An arginine stands at the edge of a largely hydrophobic site on the RNA polymerase sigma-70 factor of an unclassified Fulvivirgaceae bacterium. The starting design, a three-helix minibinder of 82 residues, meets it with backbone hydrogen bonds and a salt bridge. All structures and binding effects here are computed rather than measured, and may be mistaken.

Target sequence: MTKETRHIKEFQLLLKVRRGDEKAFETLFDIYKDKVYAFSYKMLKSKDLADDITIEVFIKIWKNRASIQSGLAFQAYVFRITKNHIINFLNKASLDIKVQKQLATAANYYRSSTEEEIIYNDYLTLAEQAICQMPRQRRLVFRLKNEKGMSYEQIAAHLGVSKNTVKSHLTAATSHMRSIFNMYSDKTAMLMVLLFNDLFF

Starting binder: MSKSEKLKLILELSRFLVMIIFGGDDKPSPDSQKLVRKFFELNQKLQNQYEKGENGEGVDEEDFEEFKELMKEFFEEWLERL

Co-folded model of the target and the binder:
């Protein structure tokens, strides 16, 4: 199966959905429902919540069908909506006792120190590897900012360089890290959800 | 993993994540810059409290609640940028 053939089939399906073709939408739902459910269940560890998220994701896709852009990878769009629904749900869950009970049951599974420790340490290892790829001066500036909380002025004074030189290093360091941990990546979304869950549940 | 060990990892990973996503100099809003500065100040304060206490017992509860609120604001900001 070629990438070109998949894009053509998806493009044509999306054109029909944009025009309100309910049968095309059912086909689209069947293609993606299990992926949306599996992702939601992985994050929330609740069958009921994963079902609700899956339904709400596809309701939003249908509601916004006229705005679906041709030529974009629809799968990325679907998971962006899914991630947004999960994050919005977790934000609201800090205020809703019923939802807190459901997440507390799932969080007991995640509170296995071995599994969480492995996941968090994998993220730390990946971050350290990316930091070590930086040139020495850029790496030092990034660490002083990130680990010591120093201001641009404090770093400039500490290293004997201009404030603009510090800004240039931090901009380049951040761009480098974003090539690995960009705000749209599944790695970033997973880490965000894990941190939110541990902080609020 | 103990509650104390988890707190240490949360402080480290949140600092890294905020720096990468929000800490760059590429057109930050004034409100975003203020939020990032407040975050790093509070994160460092919590880290110092954690290091002085035994098993994280030195962490001030009011400071940690403020940290959680800052993280919530960053989650909302991240969502808005998606």
């Amino acid at each position: 199966m070629t990438k070109e053939t998949r894009h053509i089939k998806e493009f044509q399906l999306l054109l029909k959905v944009r025009r309100g073709d309910e049968k095309a939408f059912e086909t689209l739902f069947d293609i993606y429902k299990d992926k949306v459910y599996a992702f939601s269940y992985k994050m929330l560890k609740s069958k009921d919540l994963a079902d609700d998220i899956t339904i709400e994701v596809f309701i939003k896709i249908w509601k916004n069908r006229a705005s679906i852009q041709s030529g974009l990878a629809f799968q990325a769009y679907v998971f962006r909506i899914t991630k947004n629904h999960i994050i919005n749900f977790l934000n609201k869950a800090s205020l809703d006792i019923k939802v807190q009970k459901q997440l507390a049951t799932a969080a007991n599974y995640y509170r296995s120190s071995t599994e969480e420790e492995i996941i968090y340490n994998d993220y730390l290892t990946l971050a350290e590897q990316a930091i070590c790829q930086m040139p020495r001066q850029r790496r030092l500036v990034f660490r002083l900012k990130n680990e010591k909380g120093m201001s641009y002025e404090q770093i400039a004074a500490h290293l004997g360089v201009s404030k603009n030189t510090v800004k240039s290093h931090l901009t380049a360091a951040t761009s480098h890290m974003r090539s690995i941990f960009n705000m749209y990546s599944d790695k970033t979304a997973m880490l965000m959800v894990l941190l939110f869950n541990d902080l609020f549940f | 993993m103990s509650k104390s060990e988890k707190l240490k990892l949360i402080l480290e990973l949140s600092r890294f994540l905020v720096m990468i996503i929000f800490g760059g100099d590429d057109k930050p809003s004034p409100d975003s810059q203020k939020l990032v500065r407040k975050f790093f100040e509070l994160n460092q304060k919590l880290q110092n409290q954690y290091e002085k206490g035994e098993n994280g017992e030195g962490v001030d509860e009011e400071d940690f609640e403020e940290f959680k609120e800052l993280m919530k604001e960053f989650f909302e900001e991240w969502l808005e940028r998606l």

Substitutions are always in the binder, and residues numbered above 82 are always the target's. Each candidate is built on the current lead, initially the starting design, and its substitutions carry forward only if it takes over.

Predicted affinity after L13M, G24S and F67S: greatly reduced. In the current lead, L13 nestles among target Y120, Y123, L124 and L191, F67 rests on L199, and G24 only grazes the target. The candidate has no reliable pose, so lost hydrophobic packing is just a plausible explanation.

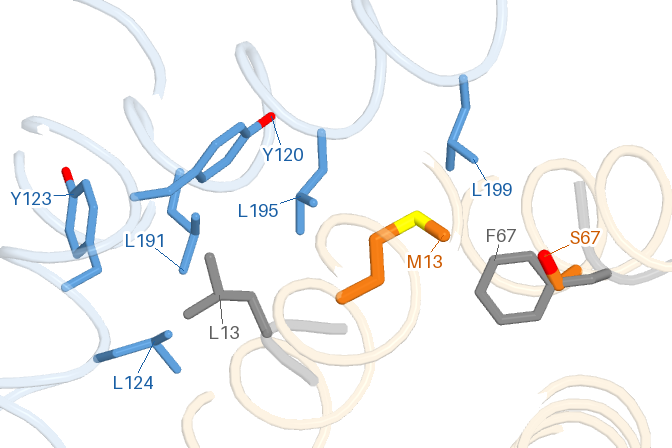
L13M and F67S laid onto the earlier pose, with old side chains gray, new ones orange, and target residues including Y120, Y123 and L199 blue. The close-ups each come from a single predicted structure, whose polar contacts are dashed; the text follows the consensus of the predictions, so the two can differ.

Computed annotation for M1F, F16L and D26E: strongly affinity-reducing. The substitutions alter M1 beside target E117, F16 against A127, M177 and F181, and the D26 salt bridge to R178. The complex cannot be modelled with confidence, leaving the cause open.

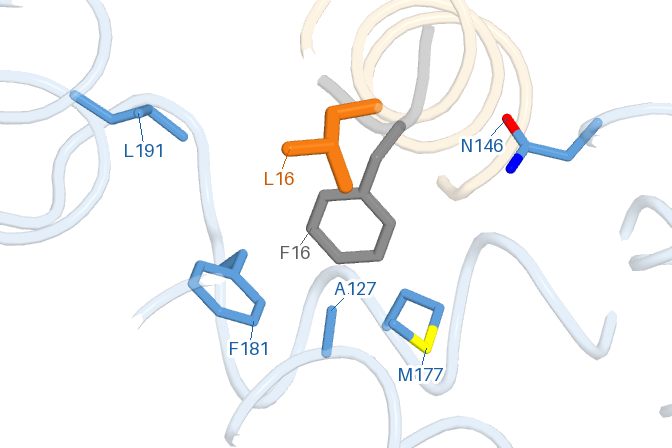
F16L laid onto the earlier pose, near target A127, M177 and F181.

Should D25E, F40Y, K68R and F75L be made, recognition of the target is expected to deteriorate. Binder R68 adds a hydrogen bond to the L199 backbone, while E25 and Y40 make little contact. L75 keeps M192 and F196 but trades L195 for I87 and N91, so leucine may fill this hydrophobic patch less well than a ring.

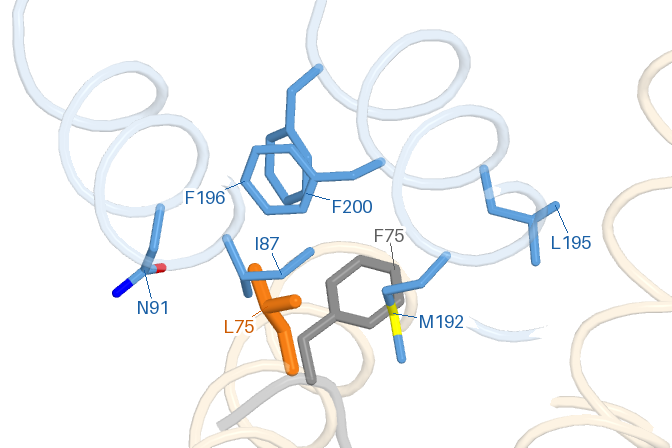
F75L with target I87, N91, M192, L195 and F196.

Compared with the current lead, F16I, L17M, G24D and M71F produce tighter predicted binding. Where binder M71 reaches only L199, F71 spreads across M192, L195, F196 and L199. The flexible M17 keeps L191 and M192 and adds F181 and T188. These gains probably outweigh the looser packing of I16, while D24 merely brushes Y152. This candidate becomes the current lead.

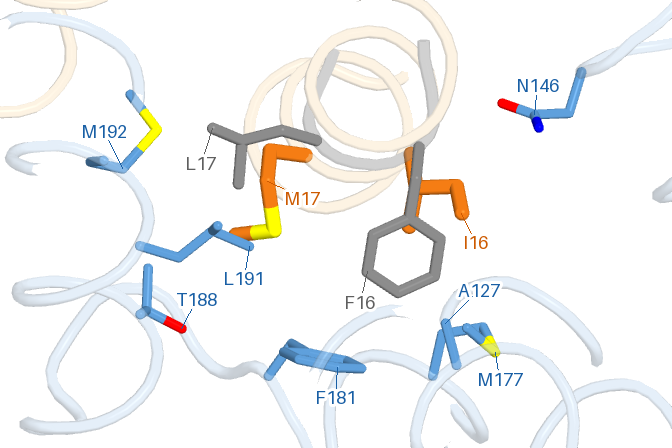
L17M and F16I with target A127, M177, F181, T188, L191 and M192.

Once L9K, Q44G and K72A are made, the modelled interaction is strengthened. Binder K9 lies along Y120 and L124 and hydrogen-bonds to N121, a setting suited to lysine's long carbon stem and polar tip. G44 gives up contact with K148. Binder position 72 leaves N91, S94 and F200 for target L72 and F196, and binder F75 gains target F79, suggesting that the target sits differently around the third helix. All three substitutions carry forward, their separate shares unknown.

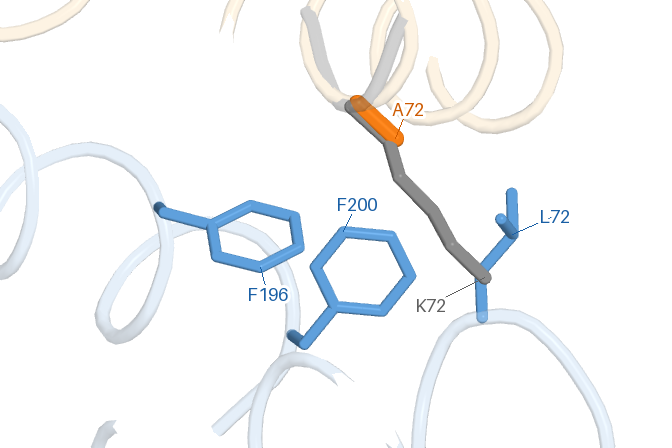
K72A, with the old binder laid onto the new pose, beside target L72, F196 and F200.

G23H, L79W and R81L weaken predicted binding. Binder H23 gains L170 and T174, L81 gains M183, and W79 touches the same target K35 and F79 as leucine does. Losses elsewhere, including the salt bridge from binder K6 to D198, may offset the added packing.

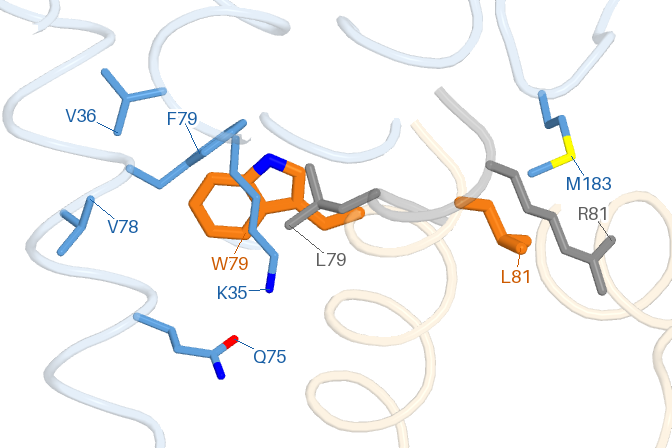
L79W and R81L with target K35, F79 and M183.

Predicted affinity after F67W, F71S and F75M: sharply reduced. Binder W67 finds nothing beyond L199, small polar S71 surrenders nearly all of the ring's packing, and M75 loses target F79 and V193. Uncovering this hydrophobic surface is the likely cost.

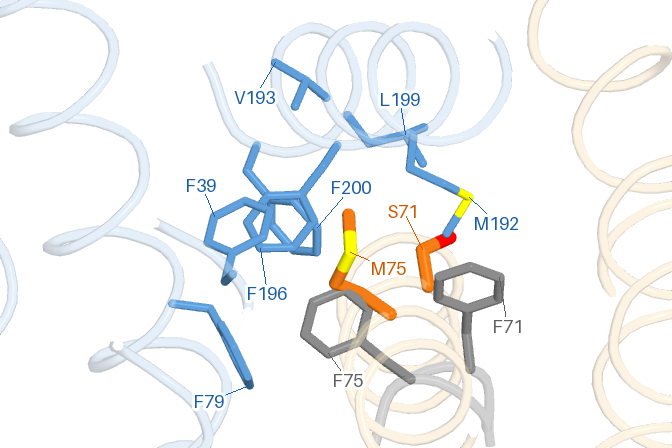
F75M and F71S with target F79, M192, V193, F196 and L199.

Computed annotation for L13I, F75Y and W78F: affinity-reducing. Binder I13 and F78 keep their predecessors' partners and add L191 and T188, respectively. However, Y75 loses target F79, and binder A72 slips from target L72 and F196. The added hydroxyl may suit this nonpolar patch poorly, though it is not tested alone.

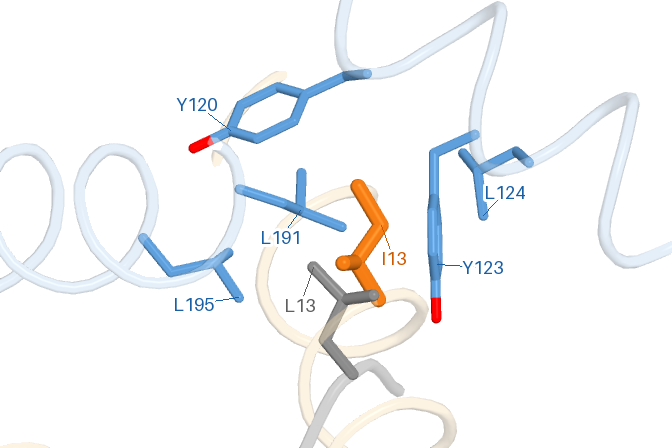
L13I among target Y120, Y123, L124, L191 and L195.

Should I10W, D24L and K68T be made, recognition is predicted to deteriorate severely. Binder W10 gains Y120 and a hydrogen bond to the L195 backbone, but its bulk may displace F64 and F67, which both lose L199. L24 cannot keep the hydrogen bond that D24 makes to Y152 in the current lead, and the shorter T68 misses F200.

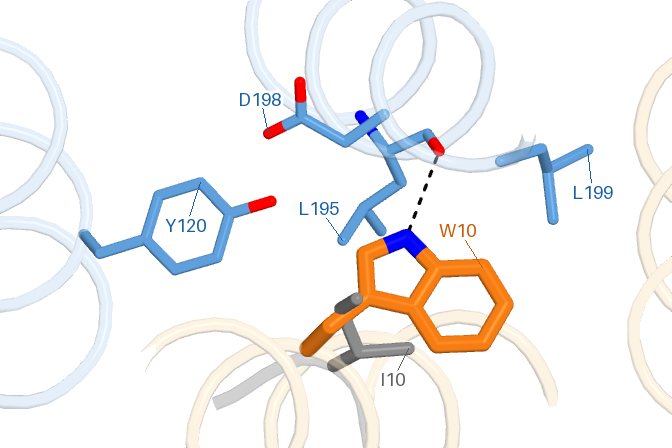
I10W with target Y120, L195, D198 and L199.

Against the current lead, E12Q, D24R and L82V produce looser modelled binding. Binder Q12 still touches L124, and V82 moves from target A38 to Y184. R24 loses the Y152 hydrogen bond and brings a positive charge close to K167, so repulsion plausibly contributes.

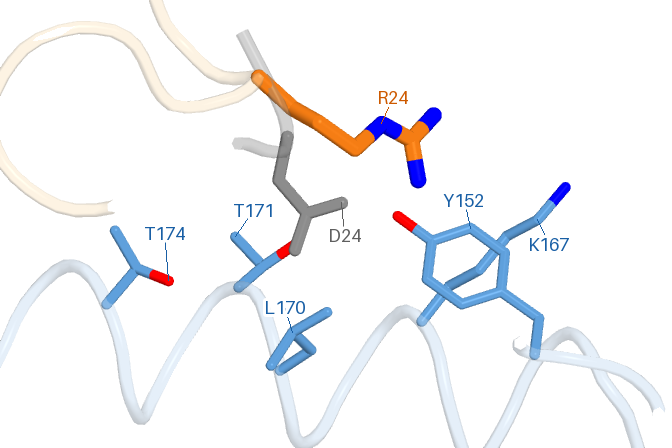
D24R with target Y152, K167 and T171.

Once M19K, F40Y and F75N are made, the predicted interaction is badly undermined. In the current lead, M19 lies against F142, K145 and N146, F40 skims N146, and F75 sits among hydrophobic side chains. No dependable pose emerges, but a lysine near K145 and an amide in place of the ring could both be costly.

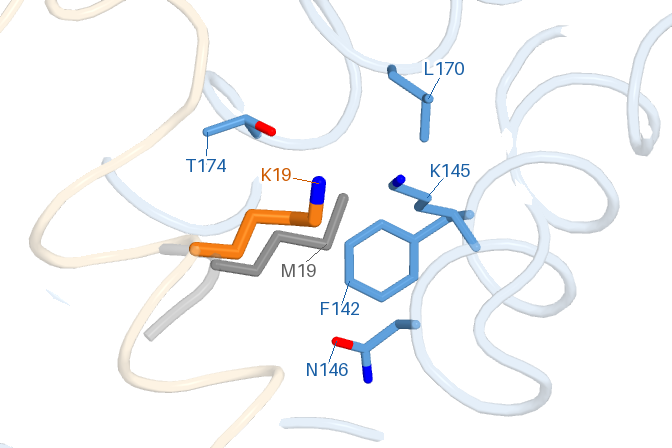
M19K with target F142, K145 and N146.

M19Q, D24T, E73R and F75Y are predicted to weaken binding. Binder Q19 exchanges packing on F142 and K145 for a hydrogen bond to T174, and T24 bonds to R178 instead of Y152. R73 makes no lasting contact, while Y75 loses target F79 and V193. The new polar contacts apparently do not repay the lost packing.

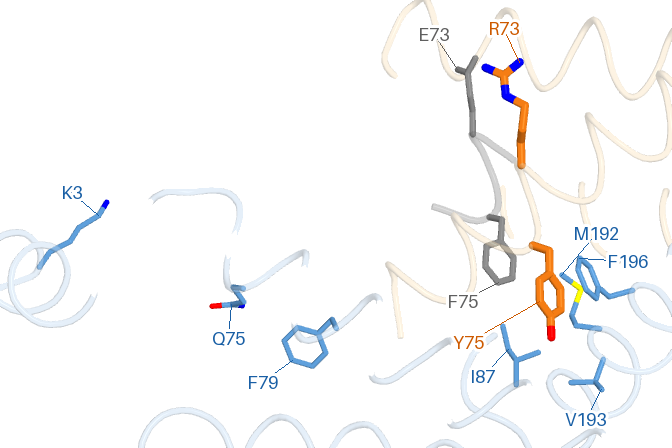
F75Y and E73R with target K3, F79, M192, V193 and F196.

Expected affinity after M1N, F40Y and L79F: reduced. Binder N1 lets go of E117 and Y120, and Y40 remains marginal. The new ring at binder position 79 adds target F39, yet binder E69 and A72 both lose target L72. The contacts do not single out a cause.

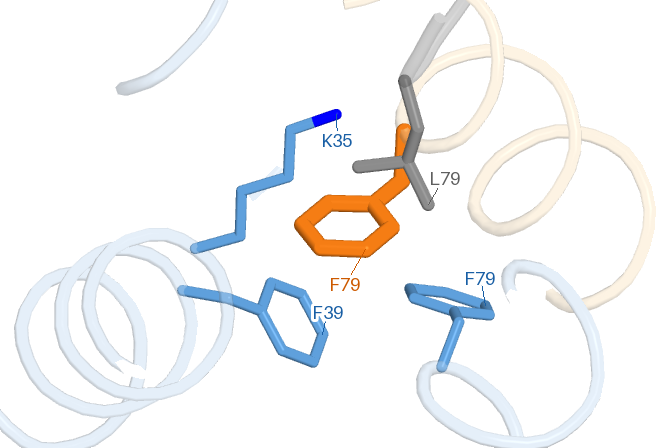
L79F with target K35, F39 and F79.

Computed annotation for E12K, M19Q, F71M and F75E: strongly affinity-reducing. New salt bridges join binder K12 to E128 and binder E75 to target K83. Meanwhile Q19 loses methionine's packing, M71 drops M192 and L195, and E75 drops target F79, M192 and V193. Charge pairs seem a poor substitute for hydrophobic cover here.

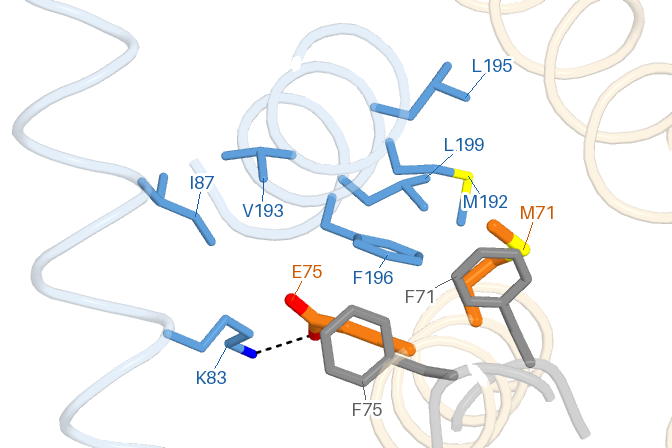
F75E and F71M with target K83, M192, V193, L195 and F196.

Should M17F, F64Y and F75M be made, recognition is expected to deteriorate markedly. Binder F17 holds M192 and adds T188 but loses F181 and L191, perhaps because a rigid ring cannot follow methionine's path. Y64 stays on L199, while M75 gains L90 and again misses target F79 and V193.

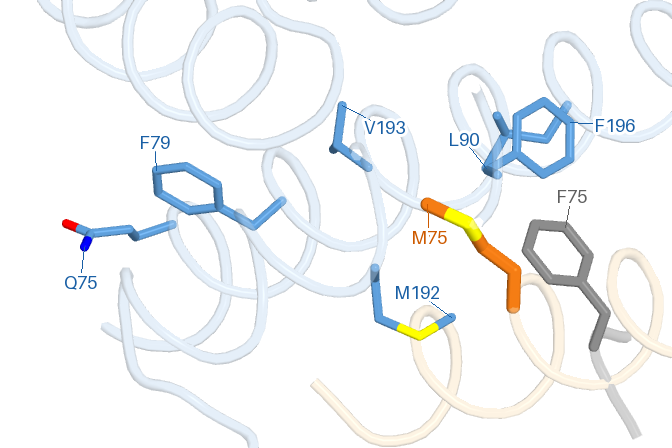
F75M with target F79, L90, M192, V193 and F196.

Relative to the current lead, E12D, F64W, F71E and L82I produce far looser predicted binding. The shorter binder D12 hardly reaches L124, W64 stays on L199, and I82 shifts from target A38 to M183 and Y184. E71 retains only L199, and a carboxylate facing this oily surface is the likeliest problem.

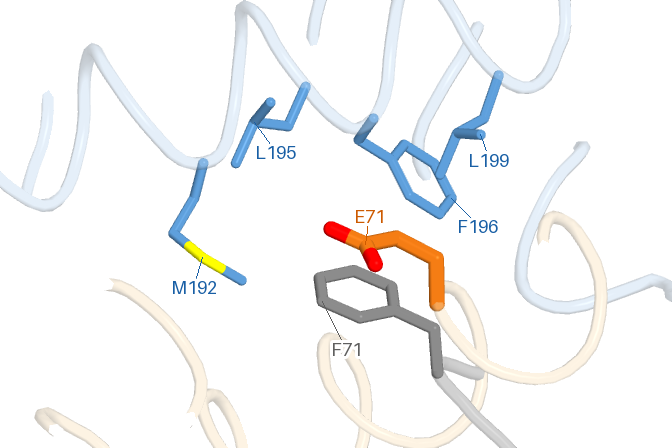
F71E with target M192, L195, F196 and L199.

Once R15P, F40L and W78F are made, the computed interaction is strengthened. Binder P15 still touches N146 but loses arginine's hydrogen bond to it, while the I16 backbone gains one. L40 now reaches K145, Q47 meets E147, and F78 adds T188 to A189 and M192. Proline usually strains a helix, but here it may allow a closer local fit. W78F also appears in an earlier rejected candidate, so it cannot be credited alone. This candidate becomes the current lead.

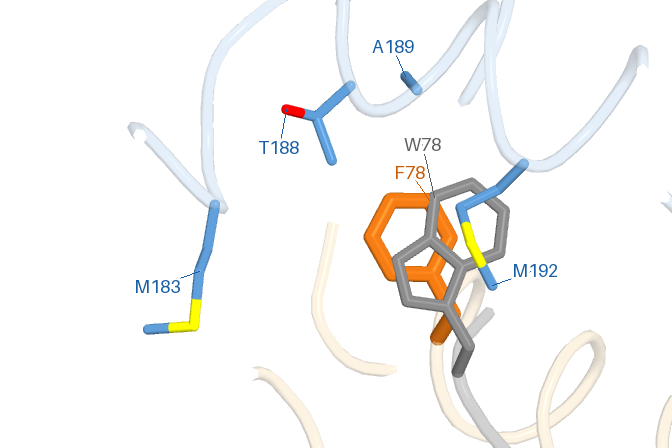
W78F with target M183, T188, A189 and M192.

K9H, E69Q, F71P and E73Y greatly weaken predicted binding. Binder H9 keeps its packing but loses the N121 hydrogen bond, Q69 leaves target L72, and Y73 forfeits the salt bridge that E73 now makes with target K3. P71 gains F200 but loses M192 and L195, and may also distort the third helix.

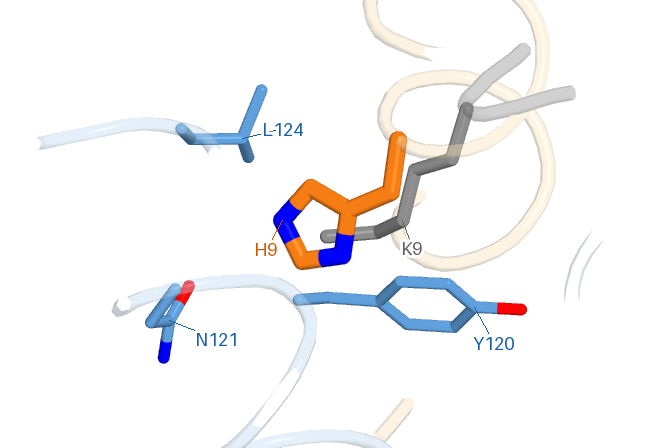
K9H with target Y120, N121 and L124.

The best design overall carries L9K, R15P, F16I, L17M, G24D, F40L, Q44G, M71F, K72A and W78F, and is predicted to bind far better than the start.

Final binder: MSKSEKLKKILELSPIMVMIIFGDDDKPSPDSQKLVRKFLELNGKLQNQYEKGENGEGVDEEDFEEFKELFAEFFEEFLERL

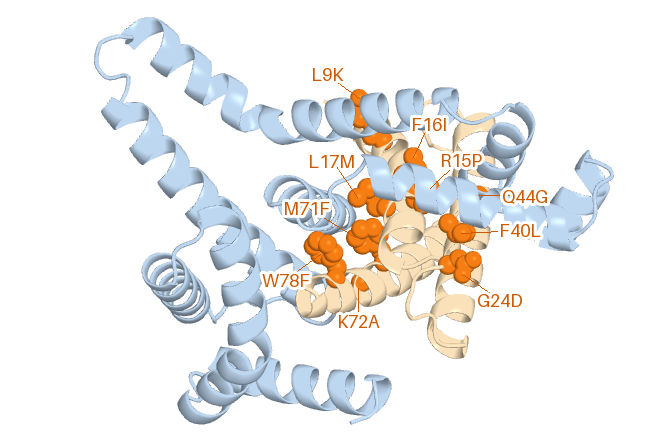
The whole final complex, with the target pale blue, the binder pale orange, and side chains that differ from the start as orange spheres.

The predictions favor broad hydrophobic cover of target M192, L195, F196 and L199, centred on phenylalanines at binder positions 71 and 75 and flanked by F64, F67 and F78. Every candidate that replaces either central ring fares worse, although always alongside other substitutions. On the binder's first helix, they favor aliphatic I10 and L13, flexible methionines at 17 and 19, and I20 against target M177, R178 and F181.

Around that core, the favored polar side chains have specific partners: binder K6 with E116 and D198, K9 with N121, D24 with T171, and E73 and E76 with target K3 and R6. The predictions argue against small, polar or charged replacements for the central rings, proline at binder position 71, tryptophan at 10, polar residues at 19 and a positive charge at 24. Above all, they disfavor giving up hydrophobic packing to gain a hydrogen bond or salt bridge.